A glutamate on one helix of YhbY, a ribosome assembly RNA-binding protein from a Gammaproteobacteria bacterium, was met by four side chains of the starting antibody Fv. The site around it spanned two helical stretches and nearby loops.

Target sequence: MTLNNPQKKFLRARGHKLNPVVWIGQQGLTDNVLAEIEQALSHHELVKVKIRVGDRELRDQIVAQVAERLAAETVQQTGNMAIYWRRNPEQPKITLP

Starting design: VH: DVQLKQSGPGLVQPSQSLSITCTVSGFSLSKNSIHWVRQSPGKGLEWLGVIYSNRSTDYNAAFISRLTISKDNSKSQVFFKMNSLQANDTGIYYCGRLGNPYGIGYWGQGTSVTVSS VL: DIQMTQTTSSLSASLGDRVTISCRASQDTIKRSNWYQQKPDGTVKLLIYYANRLQSGVPSRFSGSGSGTDYSLTISNLEQEDIATYFCQQSLLLPYTFGGGTKLEIK

All structures and changes in binding described here were computed, and none was checked by measurement. Numbering is sequential along each chain; binder residues carry VH or VL, and bare residue numbers belong to the target.

That glutamate was E38, contacted by VL I30, R32, Y50 and L92. VL CDR-L3 also reached D31, A35 and R69. On the VH side, CDR-H2 lay against Q65, E68 and R69, and CDR-H3 against A71. Each variant was compared with the working design, the best one up to that point.

Introducing VH P101L lowered the predicted affinity. Proline and leucine both packed on A71, so the contacts did not explain the loss. Proline may have helped by restraining the CDR-H3 backbone, and it stayed.

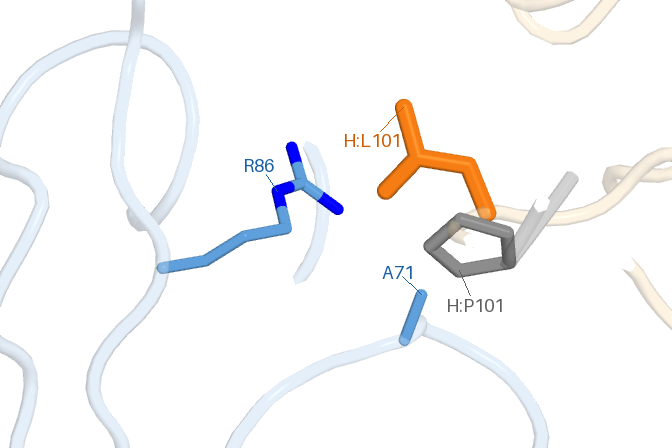
VH P101L near A71 and R86, with the old side chain gray, the new one orange and target residues blue. These views use one predicted model apiece and draw its polar contacts as dashes; the text goes by what most predictions agree on, which may be fewer bonds.

For VL R32H, the predicted binding outlook was strongly negative. The arginine had formed a salt bridge with E38, packed on E38 and L70 and hydrogen-bonded to the R69 backbone, though it lay near the like charge of R86. With histidine, this variant could not be placed reliably, leaving no new contacts to interpret. It was set aside.

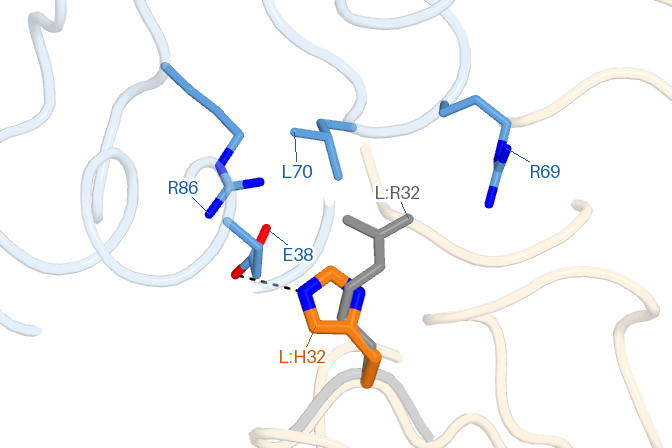
VL R32H with E38, R69, L70 and R86.

With VH S56V, computed binding was far down against the working design. The CDR-H2 serine had only grazed Q65, and the valine variant gave no trustworthy model of the complex. So slight a contact did not account for the drop, and serine remained.

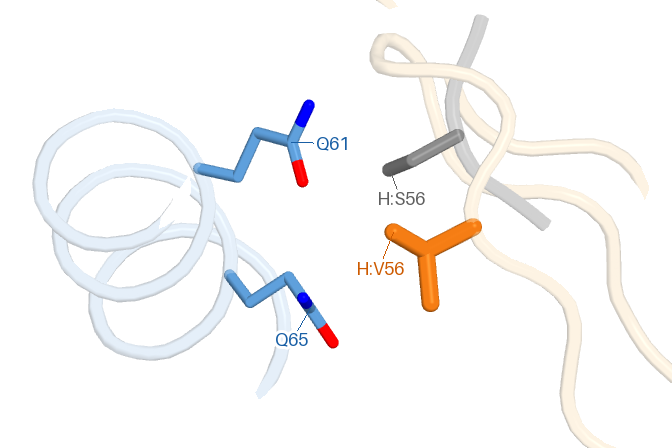
VH S56V beside Q61 and Q65.

VL L92V was flagged for a large predicted affinity loss. Leucine had packed on A35 and E38 while its backbone hydrogen-bonded to R69. The variant's pose was uncertain, but valine is shorter and branches next to the backbone, which could have disturbed both kinds of contact. Leucine was kept.

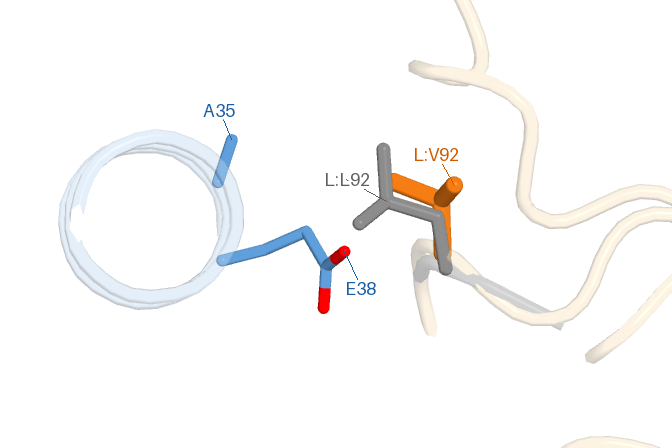
VL L92V laid onto the earlier design's pose, with A35 and E38.

Introducing VH D58F sharply lowered the modelled affinity. The aspartate had made only marginal contact with Q65, and no dependable pose emerged with phenylalanine. A bulky nonpolar ring may have suited this polar edge poorly, though the contacts could not show that. The replacement was dropped.

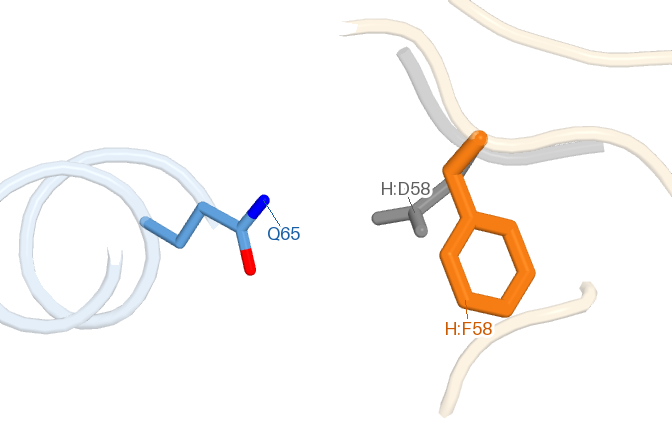
VH D58F laid onto the earlier design's pose, near Q65.

The computed outlook for VL L94M was also strongly negative. Leucine had rested against R69, whose long side chain offers a nonpolar surface as well as a charge. The methionine variant had no well-defined placement; perhaps its flexible chain supported R69 less well than the branched leucine, which stayed.

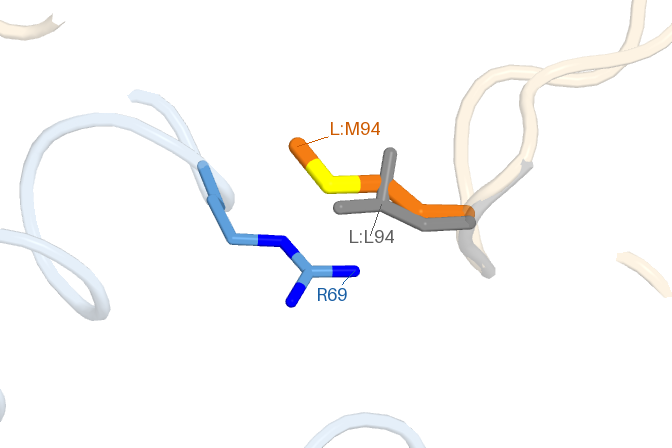
VL L94M next to R69.

With VH Y102V, predicted binding was about flat. Tyrosine had packed on A71, whereas valine just brushed L70 and A71, and VL I30 lost its packing on E38. The ring therefore seemed to contribute little in this design, but without a gain the tyrosine was retained.

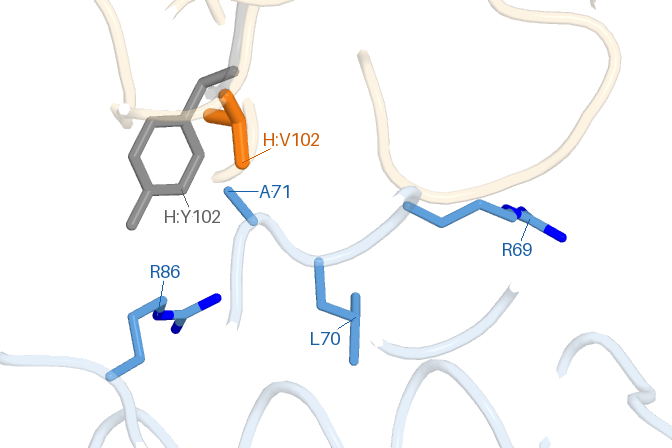
VH Y102V with R69, L70, A71 and R86.

VL L93F was flagged for a predicted affinity gain. Leucine had packed on D31 alone; phenylalanine covered both D31 and A35, while VL L92 gave up its own contact with A35. Alanine leaves a shallow nonpolar patch on a helix, which a flat ring probably covered well. This variant became the working design.

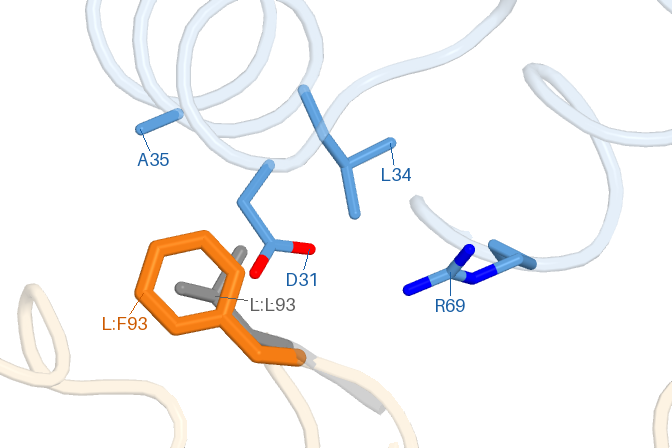
VL L93F with D31, L34, A35 and R69.

Introducing VH Y52R greatly reduced the predicted affinity. Tyrosine had lain across Q65, E68 and R69, and the arginine variant could not be positioned with confidence. Although arginine might have paired with E68, it removed the aromatic face and brought a positive charge toward R69, either of which could have hurt. It was not adopted.

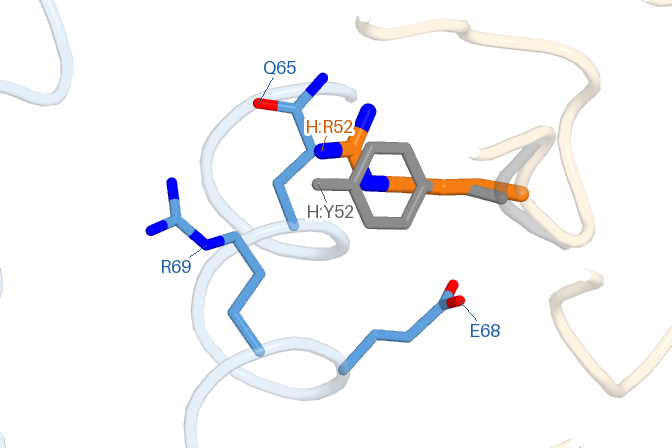
VH Y52R laid onto the earlier design's pose, with Q65, E68 and R69.

For VH S33G, the computed outlook was neutral. The CDR-H1 serine had scarcely reached E68, and glycine formed a backbone hydrogen bond to it. The added flexibility of glycine may have offset that bond. The working design kept serine.

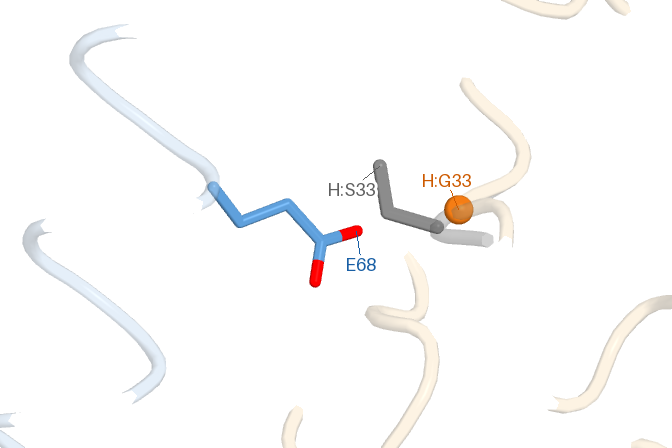
VH S33G near E68.

With VH Y52W, modelled binding was up against the working design. Tryptophan packed on the same three residues as tyrosine: Q65, E68 and R69. With no new partner to explain the gain, the likeliest reason was that the larger ring covered more of these long side chains. It joined VL L93F in the working design.

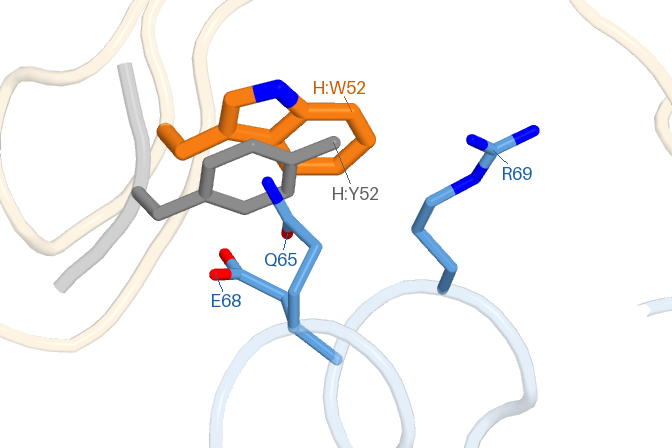
VH Y52W against Q65, E68 and R69.

VL R53E was flagged for a large predicted loss of affinity. By this stage the CDR-L2 arginine both packed on P89 and formed a salt bridge with E90; glutamate kept only the packing. VL K31 picked up a salt bridge with E90, and VL Y50 exchanged a hydrogen bond to R86 for one to S42, while VL L92 lost its backbone bond to R69. Placing an acid near E90 was the probable cause, and arginine stayed.

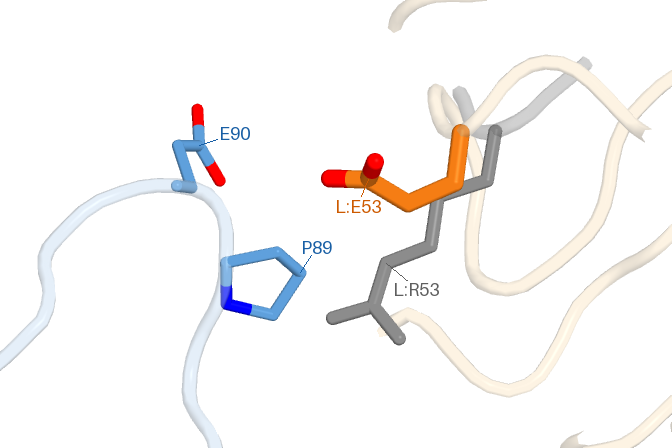
VL R53E with P89 and E90.

Introducing VL D28G left the predicted affinity about the same. Neither residue held a steady contact with the target, consistent with a peripheral position in CDR-L1. Elsewhere VL R53 gained packing on E90 and VL L92 on L34, without evident benefit. The replacement was not carried forward.

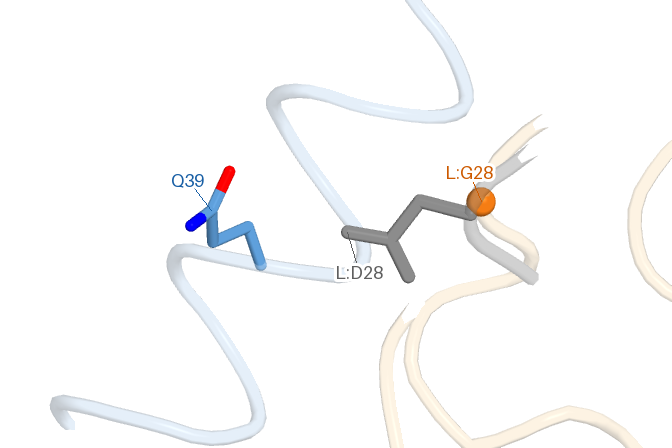
VL D28G near Q39.

For VL Y50G, the modelled binding outlook was strongly negative. Tyrosine had hydrogen-bonded to E38 and R86, and glycine made no lasting contact. VL N52 gained a hydrogen bond to E90, but VH Y102 lost its packing on A71, VL R32 its packing on L70, and VL R53 its salt bridge with E90. These scattered losses suggested that the tyrosine also braced neighboring loops, and it was retained.

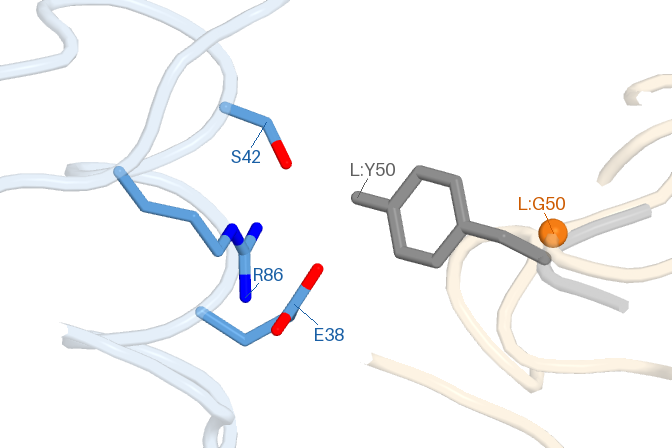
VL Y50G with E38, S42 and R86.

With VL R32H, now made alongside VL L93F and VH Y52W, predicted binding was up. Histidine packed on E38 and hydrogen-bonded to it, giving up arginine's salt bridge and its contacts with R69 and L70. VL L92 gained packing on L34, and VL Y50 lost its bond to R86.

A mostly neutral ring could have satisfied E38 without putting a like charge beside R86. Since the same replacement had fared far worse in the starting design, any such benefit apparently depended on the background, perhaps because the two larger aromatics steadied the pose. This variant became the working design.

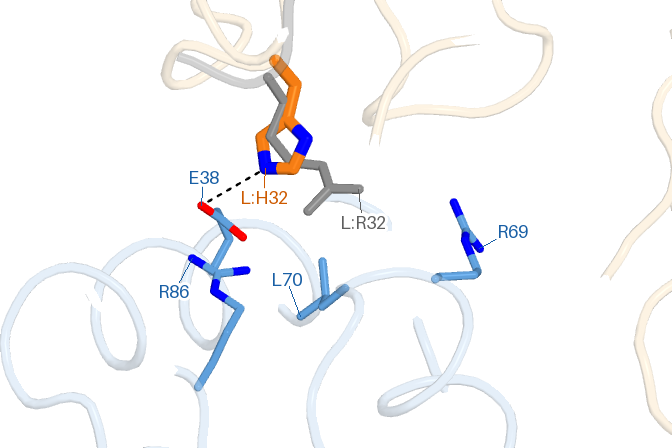
VL R32H with the target's E38, R69, L70 and R86.

VH S56V, repeated on this background, was flagged as making little difference to predicted affinity. Where serine had skimmed Q65, valine packed on Q61, and VH W52 gained a hydrogen bond to Q65. The earlier large loss did not recur, possibly because the rest of the interface now held more firmly. Serine nevertheless remained.

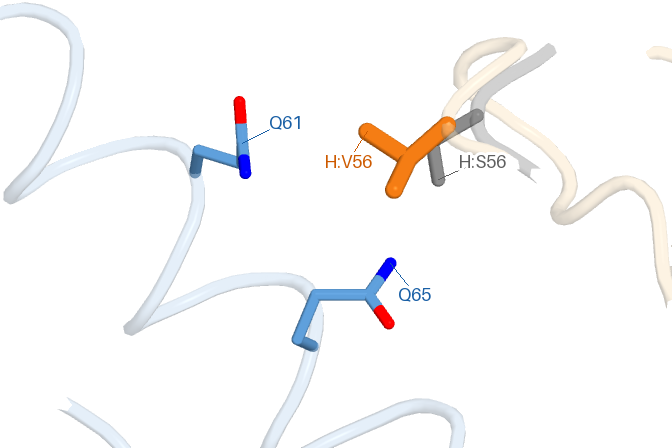
VH S56V with Q61 and Q65.

Introducing VH S30T kept the computed affinity roughly level. Neither serine nor threonine contacted the target consistently, so the extra methyl group presumably had nothing to pack against. The working design was unchanged.

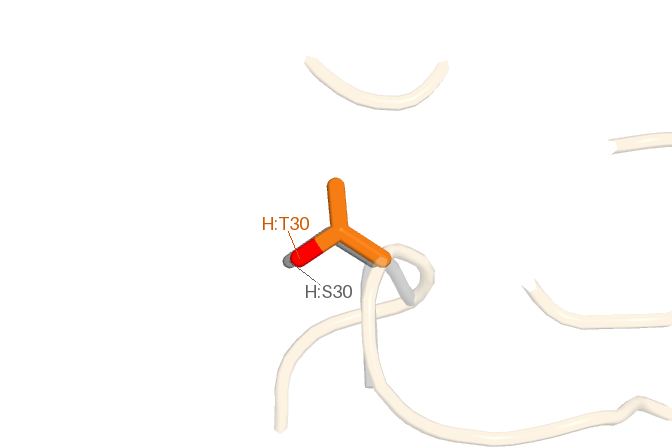
VH S30T, with no target residue close enough to be drawn.

For VH N32S, the predicted outlook was neutral. Asparagine and serine each only grazed E68, and a new hydrogen bond from VH S56 to Q65 brought no clear gain. Either small polar residue seemed acceptable at this edge, and asparagine was kept.

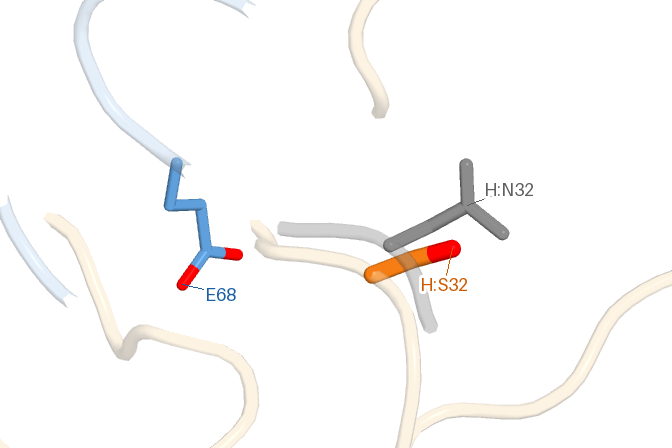
VH N32S near E68.

The best design overall was VH Y52W + VL L93F + VL R32H. It was predicted to bind far better than the starting design, and its interface was modelled with confidence.

Final design: VH: DVQLKQSGPGLVQPSQSLSITCTVSGFSLSKNSIHWVRQSPGKGLEWLGVIWSNRSTDYNAAFISRLTISKDNSKSQVFFKMNSLQANDTGIYYCGRLGNPYGIGYWGQGTSVTVSS VL: DIQMTQTTSSLSASLGDRVTISCRASQDTIKHSNWYQQKPDGTVKLLIYYANRLQSGVPSRFSGSGSGTDYSLTISNLEQEDIATYFCQQSLFLPYTFGGGTKLEIK

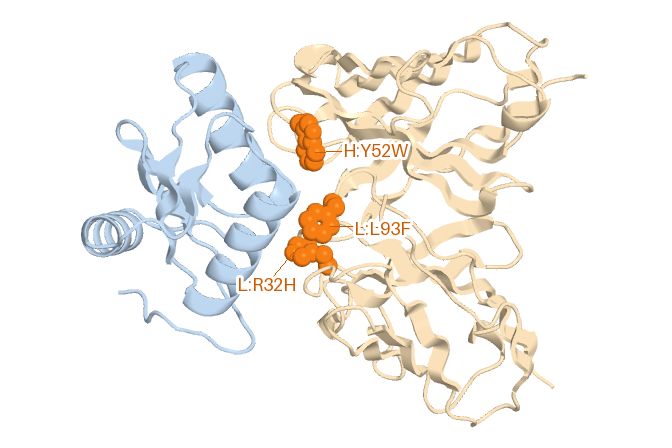
The final complex, with the target pale blue, the binder pale orange and side chains that differ from the start shown as orange spheres.

The predictions favored broad aromatic side chains on both helical stretches: tryptophan at VH 52 over Q65, E68 and R69, and phenylalanine at VL 93 over D31 and A35. At E38 they favored hydrogen bonds from VL Y50 and VL H32, though histidine helped only in the design that already had both aromatics. They also favored a positive residue at VL 53 facing E90, leucines at VL 92 and 94 by R69, and proline at VH 101 against A71. VH S53 hydrogen-bonded to E68 and VL I30 packed on the E38 helix, but neither was varied.

The predictions argued against an acid at VL 53, arginine at VH 52, phenylalanine at VH 58 and removal of the VL Y50 side chain, and against even the conservative VL L92V and VL L94M. Replacements in VH CDR-H1 and at VL 28 and VH 102 offered little. Two replacements changed outcome as the design changed, so each of these preferences was best supported on the background where it was tried.